The surface this binder covers is a mixed one: greasy side chains and small alanines and glycines, with acidic and basic residues set around them. It belongs to HdeA, a bacterial chaperone that helps protect other proteins from acid stress, here from Rhodospirillales. The binder is a nanobody, a single antibody domain that reaches its target mainly through three variable loops, CDR1 to CDR3, carried on a framework. Every structure and every outcome below was computed, not measured, and may be mistaken.

Target, HdeA: MSKSIVTRLAAAALVTGSVLGTAGLAAAQDMNAMYSQYHQAIRAAEVCRDMKLDPATWSKVSTYIDQKINYEIPAGQRLTLIEAAKTDTRVLVEKKGCDSEDVGALLGLYDSELASL
Starting nanobody: QVQLQESGGGLVQPGGSLRLSCIASGRLSDFEIAGWFRQVPGKERTFVSGIIIDSGRTYYVNSVKGRFTISRDRAKNTVYLQMNSLKPEDTAVYYCAALSKLIPEVYWGQGTQVTVSS

Predicted structure:
Amino acid sequence: MSKSIVTRLAAAALVTGSVLGTAGLAAAQDMNAMYSQYHQAIRAAEVCRDMKLDPATWSKVSTYIDQKINYEIPAGQRLTLIEAAKTDTRVLVEKKGCDSEDVGALLGLYDSELASL
Amino acid sequence: QVQLQESGGGLVQPGGSLRLSCIASGRLSDFEIAGWFRQVPGKERTFVSGIIIDSGRTYYVNSVKGRFTISRDRAKNTVYLQMNSLKPEDTAVYYCAALSKLIPEVYWGQGTQVTVSS
């Protein structure tokens, strides 16, 4: 399960109504995927746009993300998910490039939910 | 550059105790979360215990609850793991990790070996 990108693609398939594999994953898996996805979005913006968050903006972004997960992901799991998100995004960018559809989806998530905070 | 340095590992008999320390080169108040992980050769690194620096809220994997206690001393920029009632299955390299409040980065120490053997 699930890398955040995979979860997002599955959700997009559900929106189009073409997916018969809607056998759901546990709600806890959805929070982990969401947390990972936000951190992948941050990492994509850092790598592809030379973005650097100052401490005040990072504070707002991290609070927003923690509120989205209701502060329910344990501290160790958060550390693990962030490190994995950084690695997975670096590999994705190296393999497919910043102009790819997959990286574009991460940059879109950053723009729509995080950039204005 | 932030650095984390673990110490306090070693060889101990079953039922014994060890106290691990993780000293940050910066201020602990500049971290949101700190934690301990462990790794047995050939296996993935796994979570042991974590602490929210500002609130002091603690987390433990079930296998260590009641035996291990995480704490922090912000004046000494140190996170501790008190390990009591040690078992052979606790044998691993223990790593300290911390999430910065200043940038979206997780920092890791180099690890300290804990061996529980009769």
């Amino acid at each position: 399960m699930s890398k955040s990108i995979v979860t997002r693609l599955a959700a997009a398939a559900l929106v189009t109504g073409s997916v018969l594999g809607t056998a759901g994953l546990a709600a806890a898996q959805d929070m982990n995927a969401m947390y990972s996805q936000y951190h992948q979005a941050i990492r994509a913006a850092e790598v592809c746009r030379d973005m650097k968050l100052d401490p005040a903006t990072w504070s707002k972004v991290s609070t927003y993300i923690d509120q989205k997960i209701n502060y329910e992901i344990p501290a160790g799991q958060r550390l693990t998910l962030i490190e994995a998100a950084k690695t997975d995004t670096r590999v994705l960018v190296e393999k497919k490039g910043c102009d790819s559809e997959d990286v574009g989806a991460l940059l879109g998530l950053y723009d729509s939910e995080l950039a204005s905070l | 550059q932030v650095q984390l340095q673990e110490s306090g590992g070693g060889l101990v008999q079953p039922g014994g105790s060890l106290r691990l320390s993780c000293i940050a080169s910066g201020r602990l108040s500049d971290f949101e979360i700190a934690g301990w992980f462990r790794q047995v050769p050939g296996k993935e690194r796994t979570f042991v215990s974590g602490i929210i620096i500002d609130s002091g809220r603690t987390y433990y994997v079930n296998s260590v609850k009641g035996r291990f206690t995480i704490s922090r001393d912000r004046a000494k920029n140190t996170v501790y793991l008190q390990m009591n009632s040690l078992k052979p299955e606790d044998t691993a390299v223990y790593y300290c990790a911390a999430l910065s409040k200043l940038i979206p980065e997780v920092y890791w120490g180099q690890g300290t070996q804990v061996t529980v053997s009769s």

Residues are numbered sequentially along each chain as shown, not by an antibody scheme. On the target, the covered surface was mostly helical, running from Y35 through W58 and D66 to K86, with loop residues such as L53 and P74 filling in.

In the starting design, CDR3 did much of the work. The binder's L99 and V106 sat against the target's I82, V106 also met L79, L102 met P55, and P104 met I42 and W58. The backbones of S100, K101 and I103 hydrogen-bonded to W58. The binder's E105 formed a salt bridge with the target's K86, though it also lay near the like-charged E46. From CDR1, I33 packed against A75, R78 and L79, while E32 lay near D66. From CDR2, Y59 packed against P74 and A75. Framework residues F37, F47 and W108 completed the contact, touching G76, L79 and E83.

## Design 1: E32K

This edit replaced an acidic residue in CDR1 with a basic one. E32 sat close to the target's D66, so two negative charges faced each other. With E32K tried, binding to the target rose, according to the model, and the edit was carried forward. K32 formed a salt bridge with D66 and hydrogen bonds to S62, including one to its backbone. Elsewhere, the binder's L99 now also packed against W58. The likely reason is charge: lysine turned a repulsion into an attraction.

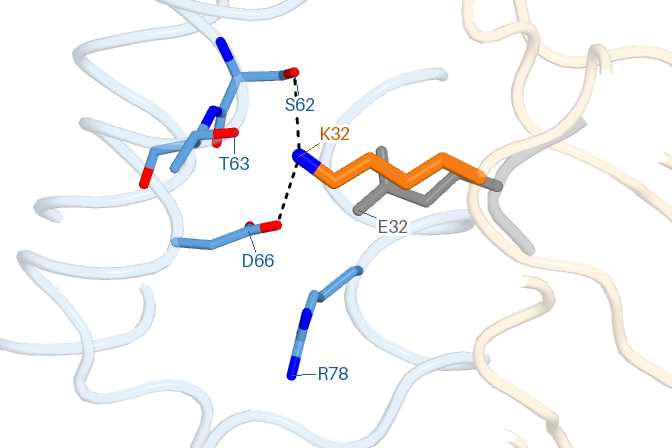
E32K with the target's S62, T63, D66 and R78; the old side chain is gray, the new one orange and the target's residues blue. Throughout, dashed lines are the polar contacts of just the one model drawn; the description keeps to bonds found in a majority of the models.

## Design 2: L99Y

L99, in CDR3, packed against the target's W58 and I82. The edit exchanged this greasy side chain for a larger aromatic one with a hydroxyl group. Following L99Y, the target was predicted to be bound worse than by the best design so far, so L99 stayed. Yet Y99 kept both old contacts, added packing against L79 and made a hydrogen bond to H39. The contacts alone do not explain the loss; a longer list of contacts is no guarantee of a better predicted binder.

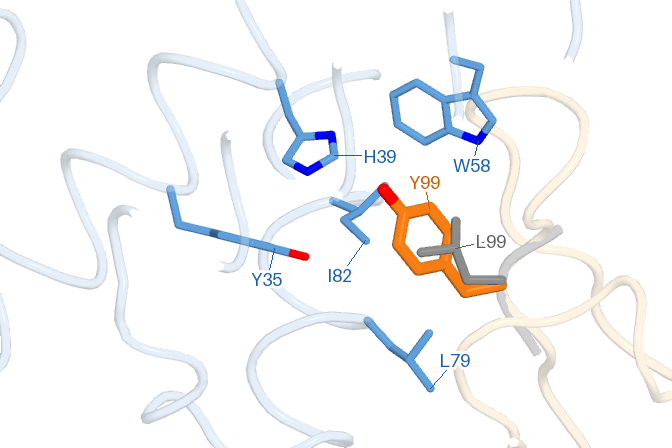
L99Y with the target's Y35, H39, W58, L79 and I82.

## Design 3: P104I

P104, also in CDR3, packed against the target's I42 and W58, and its backbone hydrogen-bonded to K86. The edit put a flexible, branched greasy side chain in place of the rigid proline ring. In the P104I variant, the modelled interaction with the target was weakened, and the edit was dropped. I104 still packed against I42 and W58, and reached R43 as well. Its backbone hydrogen bond now went to R43 instead of K86, and the binder's L99 gained contact with L79. Nothing in these contacts clearly accounts for the result.

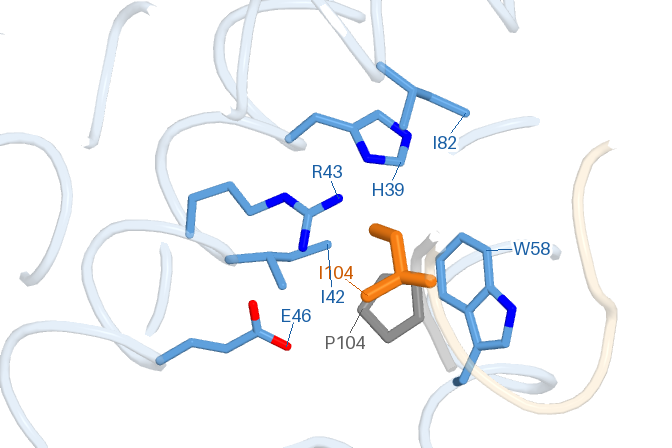
P104I with the target's H39, I42, R43, E46, W58 and I82.

## Design 4: I51P

I51, in CDR2, lay at the edge of the interface, with only slight contact to the target's A75. The edit placed a proline there. Following I51P, this binder was expected to bind the target less tightly than the best design so far, which therefore stayed as it was. P51 had no lasting contact with the target, and K32, some distance along the chain, lost its hydrogen bond to S62. Proline restricts the backbone, so the edit may have disturbed the binder's own shape more than any direct contact.

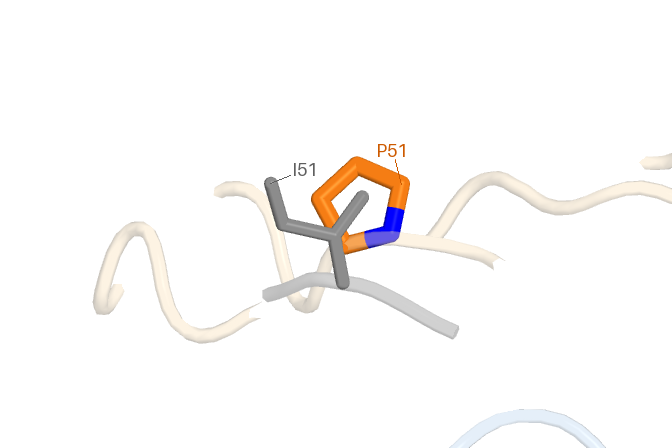
I51P, with no target residue close enough to be drawn.

## Design 5: Y59N

Y59, in CDR2, packed its aromatic ring against the target's P74 and A75. The edit replaced it with a smaller, polar asparagine. The predicted outcome of Y59N was a more stable complex with the target, and N59 joined the best design so far. N59 kept the packing against P74 and used its side chain to hydrogen-bond to the backbone of G76. Elsewhere, the binder's P104 gained contact with L53, while F37 lost its contact with G76. A compact polar side chain probably suited this spot because exposed backbone was within its reach.

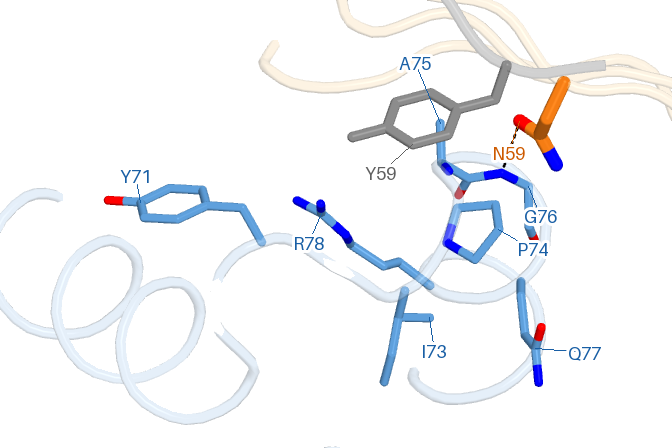
Y59N with the target's Y71, I73, P74, A75, G76, Q77 and R78.

## Design 6: L102Q

L102, in CDR3, packed against the target's P55. The edit swapped it for glutamine, similar in length but polar. For engagement of the target, the predicted outcome of L102Q was no real change, and the best design so far kept its leucine. Q102 packed against P55 just as L102 had. With the same contact kept by a side chain of similar size, a near tie is unsurprising.

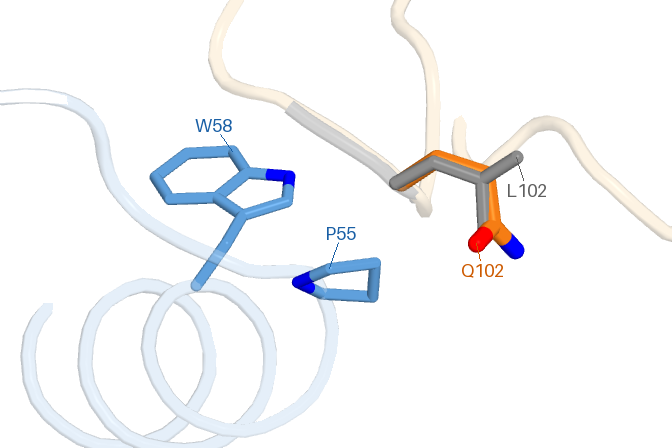
L102Q with the target's P55 and W58.

## Design 7: S100A

S100, in CDR3, met the target through its backbone, which hydrogen-bonded to W58. The edit removed only the side chain's hydroxyl group. With S100A tried, binding to the target dropped sharply, according to the model, and the serine was kept. A100 still made the backbone hydrogen bond to W58, and the backbone of K101 now made one too. The only contact lost was between the binder's P104 and the target's L53. That seems too little to explain so large a fall, and the cause remains open.

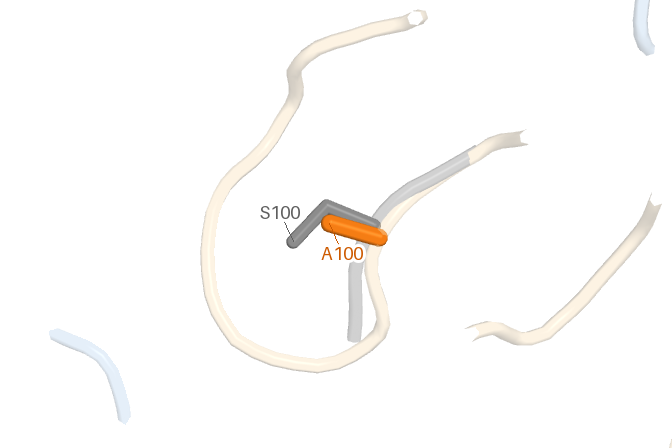
S100A, with no target residue close enough to be drawn.

## Design 8: G50R

G50, in CDR2, had no side chain and just grazed the target's A75 and G76. The edit introduced a long, positively charged one. Following G50R, the target was predicted to be bound far worse than by the best design so far, and the glycine stayed. The model could not settle on a reliable placement of this binder, so no new contacts can be described. Size is the likely problem: where glycine meets alanine and glycine, there may be little room for an arginine.

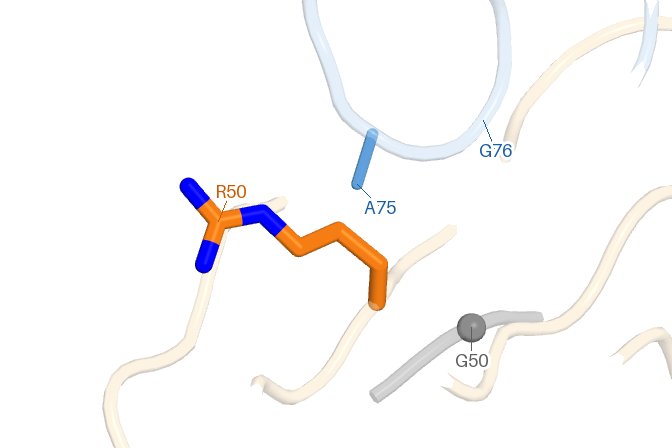
G50R with the target's A75 and G76.

## Design 9: L102W

This edit returned to L102, which still packed against the target's P55, and put in a much bulkier aromatic side chain. In the L102W variant, the interaction with the target was weakened, by the model's estimate, and the edit was not kept. W102 also packed against P55, and the backbone of K101 gained a hydrogen bond to W58. The listed contacts therefore show no obvious fault. Excess bulk is a possible reason, since the similarly sized glutamine had been tolerated here.

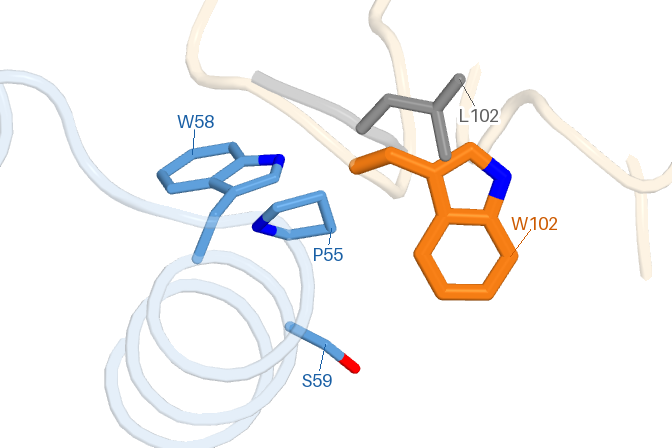
L102W with the target's P55, W58 and S59.

## Design 10: V106F

V106, in CDR3, packed against the target's L79, I82 and E83. The edit enlarged this small greasy side chain to a phenylalanine. Following V106F, this binder was predicted to bind the target far less tightly, and V106 was retained. F106 touched L79, E83 and K86 but no longer I82. Its neighbors suffered too: L102 lost P55, E105 lost its salt bridge with K86, and W108 lost its hydrogen bond to E83. The larger ring probably crowded the site and pushed nearby contacts out of place.

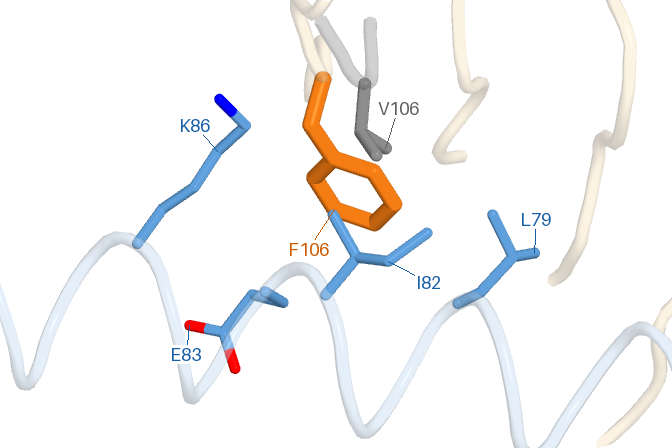
V106F with the target's L79, I82, E83 and K86.

## Design 11: I33R

I33, in CDR1, packed against the target's A75, R78 and L79. The edit replaced its greasy side chain with a charged arginine. The predicted outcome of I33R was a severely destabilized complex with the target, and the isoleucine remained. Again the model found no dependable placement for the binder, which leaves no contacts to compare. Arginine would bring a positive charge to a largely greasy spot that already holds the target's own R78, a plausible reason for the fall.

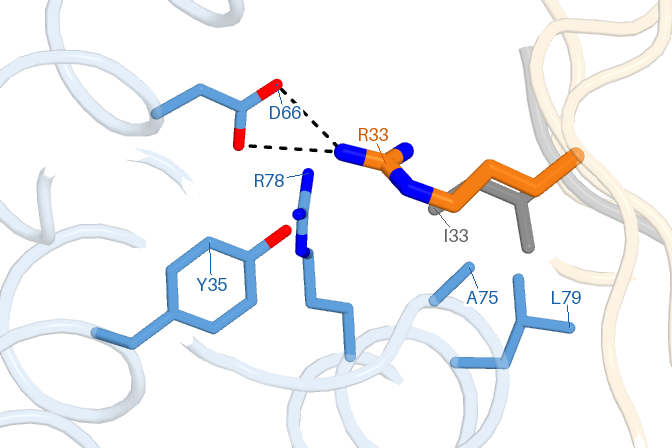
I33R with the target's Y35, D66, A75, R78 and L79.

## Design 12: N59P

N59, carried forward earlier, packed against the target's P74 and hydrogen-bonded to the backbone of G76. This edit substituted proline. For engagement of the target, the outcome of N59P was a large predicted loss, and N59 stayed. P59 kept no lasting contact with the target. Proline's side chain cannot form a hydrogen bond, so that link to G76 could not be replaced, and here the packing went as well.

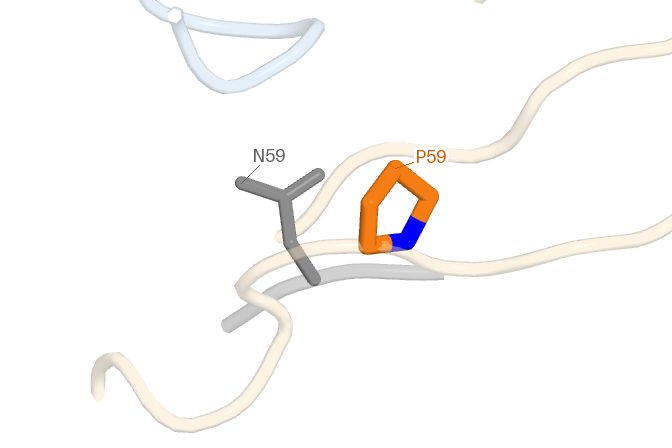
N59P, with the old binder laid onto the new pose and no target residue close enough to be drawn.

## Design 13: N59L

At the same position, N59 was next exchanged for leucine, close to asparagine in size but greasy. The starting contacts were unchanged: P74 and the backbone of G76. With N59L tried, binding to the target again fell steeply, according to the model, and the edit was set aside. L59 still packed against P74 but made no hydrogen bond, while the backbone of K101 gained one to W58. The comparison suggests that packing alone is not enough at this position.

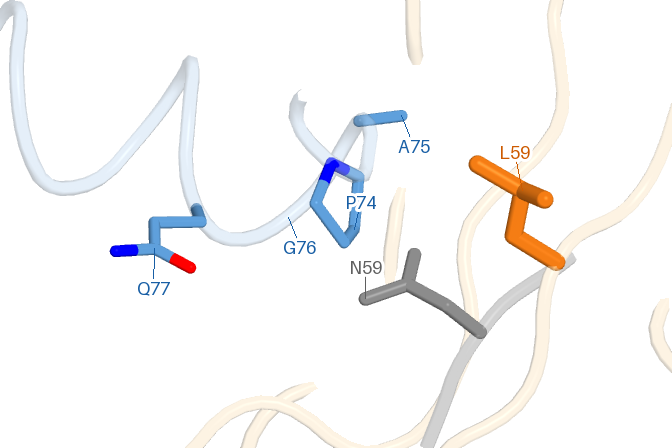
N59L with the target's P74, A75, G76 and Q77.

## Design 14: N59E

A third edit at N59, with the same contacts to P74 and G76 at stake, brought in glutamate, which is longer and negatively charged. Following N59E, the target was predicted to be bound about as well as by the best design so far, which kept its asparagine. E59 packed against P74 and hydrogen-bonded to the backbone of A75 rather than G76. It seems that a polar side chain able to reach either stretch of backbone can serve here.

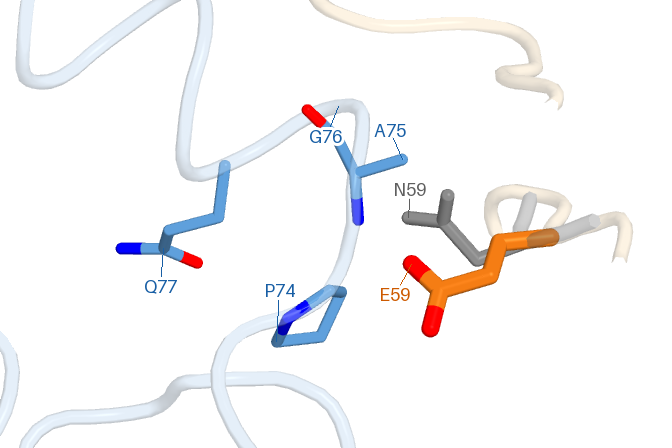
N59E with the target's P74, A75, G76 and Q77.

## Design 15: L99S

L99 in CDR3 now packed against the target's I82. The edit cut it down to a small, polar serine. In the L99S variant, the predicted interaction with the target was weakened, and the leucine stayed. S99 only skimmed L79 and I82. Nearby, P104 lost its contact with L53 and V106 lost its contact with E83. Serine probably offers too little greasy surface to fill this place.

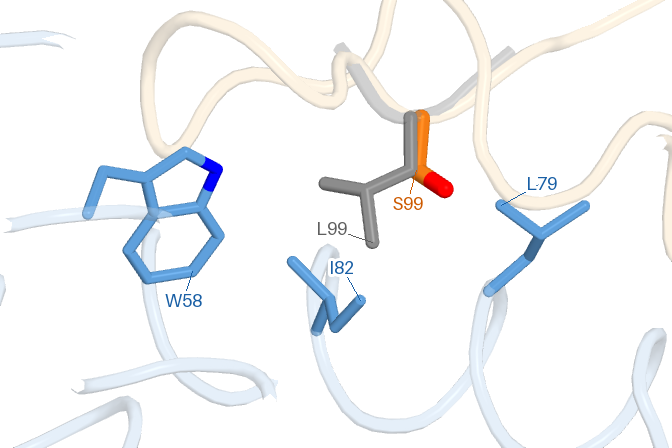
L99S with the target's W58, L79 and I82.

## Design 16: I52F

I52, in CDR2, lay beside the target's A75 and R78 with only light contact. The edit extended it to an aromatic phenylalanine. Following I52F, this binder was predicted to bind the target more tightly, and the edit was carried forward. F52 packed fully against A75 and R78 and also reached P74. One less favorable change came with it: the binder's K32 now sat near the like-charged R78. The larger greasy surface probably outweighed that.

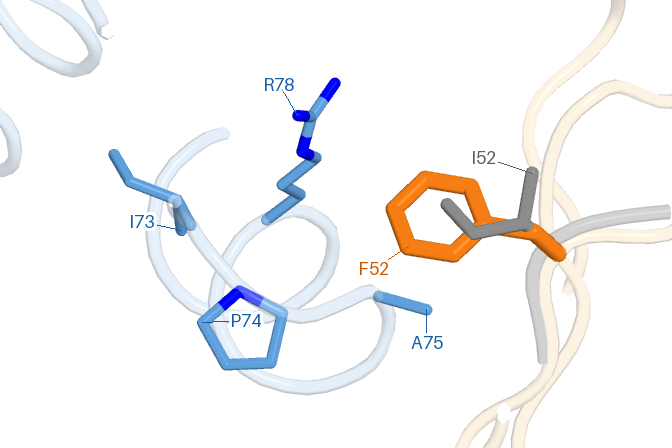
I52F with the target's I73, P74, A75 and R78.

## Design 17: P104R

P104 now packed against the target's I42, L53 and W58. The edit replaced it with a long, positively charged arginine. The predicted outcome of P104R left the complex with the target essentially unchanged, and the proline was kept. R104 formed a salt bridge with E46, hydrogen-bonded to H39 and packed against H39, I42 and W58. L99 regained W58, but L102 lost P55 and I103 lost its backbone hydrogen bond to W58. The new charge pairing may have been offset by these losses.

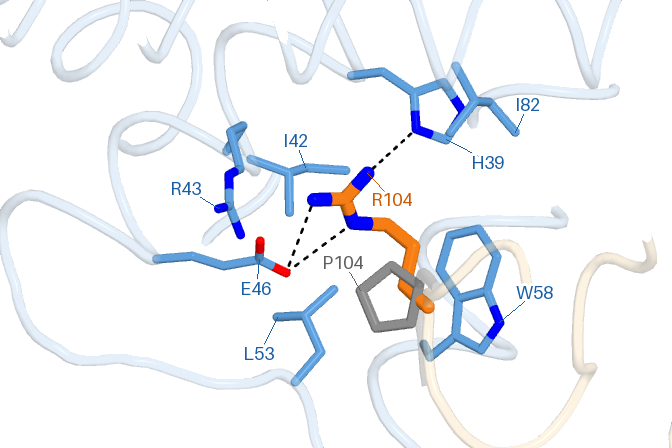
P104R with the target's H39, I42, R43, E46, L53, W58 and I82.

## The best design overall

The best design was the one that carried E32K, Y59N and I52F together. It was predicted to bind far better than the starting nanobody, and the model was confident of its interface, though that is still not evidence of real binding.

Final nanobody: QVQLQESGGGLVQPGGSLRLSCIASGRLSDFKIAGWFRQVPGKERTFVSGIFIDSGRTNYVNSVKGRFTISRDRAKNTVYLQMNSLKPEDTAVYYCAALSKLIPEVYWGQGTQVTVSS

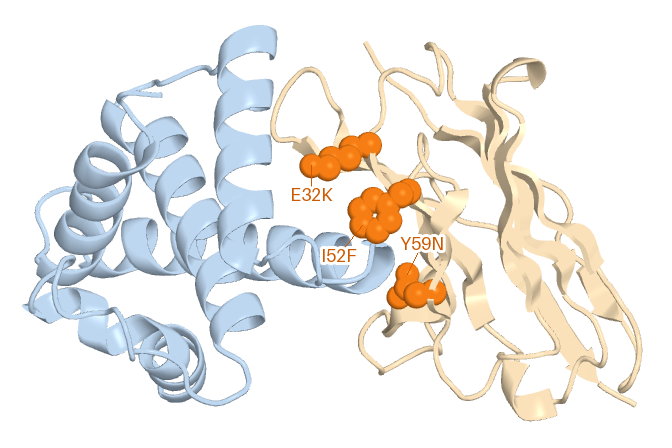
The whole final complex, with the target in pale blue, the binder in pale orange and the side chains that differ from the start as orange spheres.

## What this target wants from a binder

The predictions favor a binder that matches each part of this surface in kind. Near the target's D66 and S62, position 32 does better with a basic side chain than an acidic one. Against A75, R78 and L79, position 33 calls for a greasy side chain, not a charged one, and position 52 gains from a broad aromatic. Position 59 favors a polar side chain that can reach the backbone of A75 or G76; asparagine and glutamate served about equally, while tyrosine, leucine and proline all fell behind.

In CDR3, the predictions favor leucine at 99, over both a larger tyrosine and a smaller serine, and a compact valine at 106. Position 102 accepts leucine or glutamine against P55, but not the bulk of tryptophan. Position 104 takes proline or arginine about equally well, with isoleucine behind for no clear reason. Serine at 100 is worth keeping, although its contacts do not show why.

What to avoid is bulk at position 50, proline at 51 or 59, and any trust in contact counts alone: L99Y touched more of the target and was still predicted to bind it less well.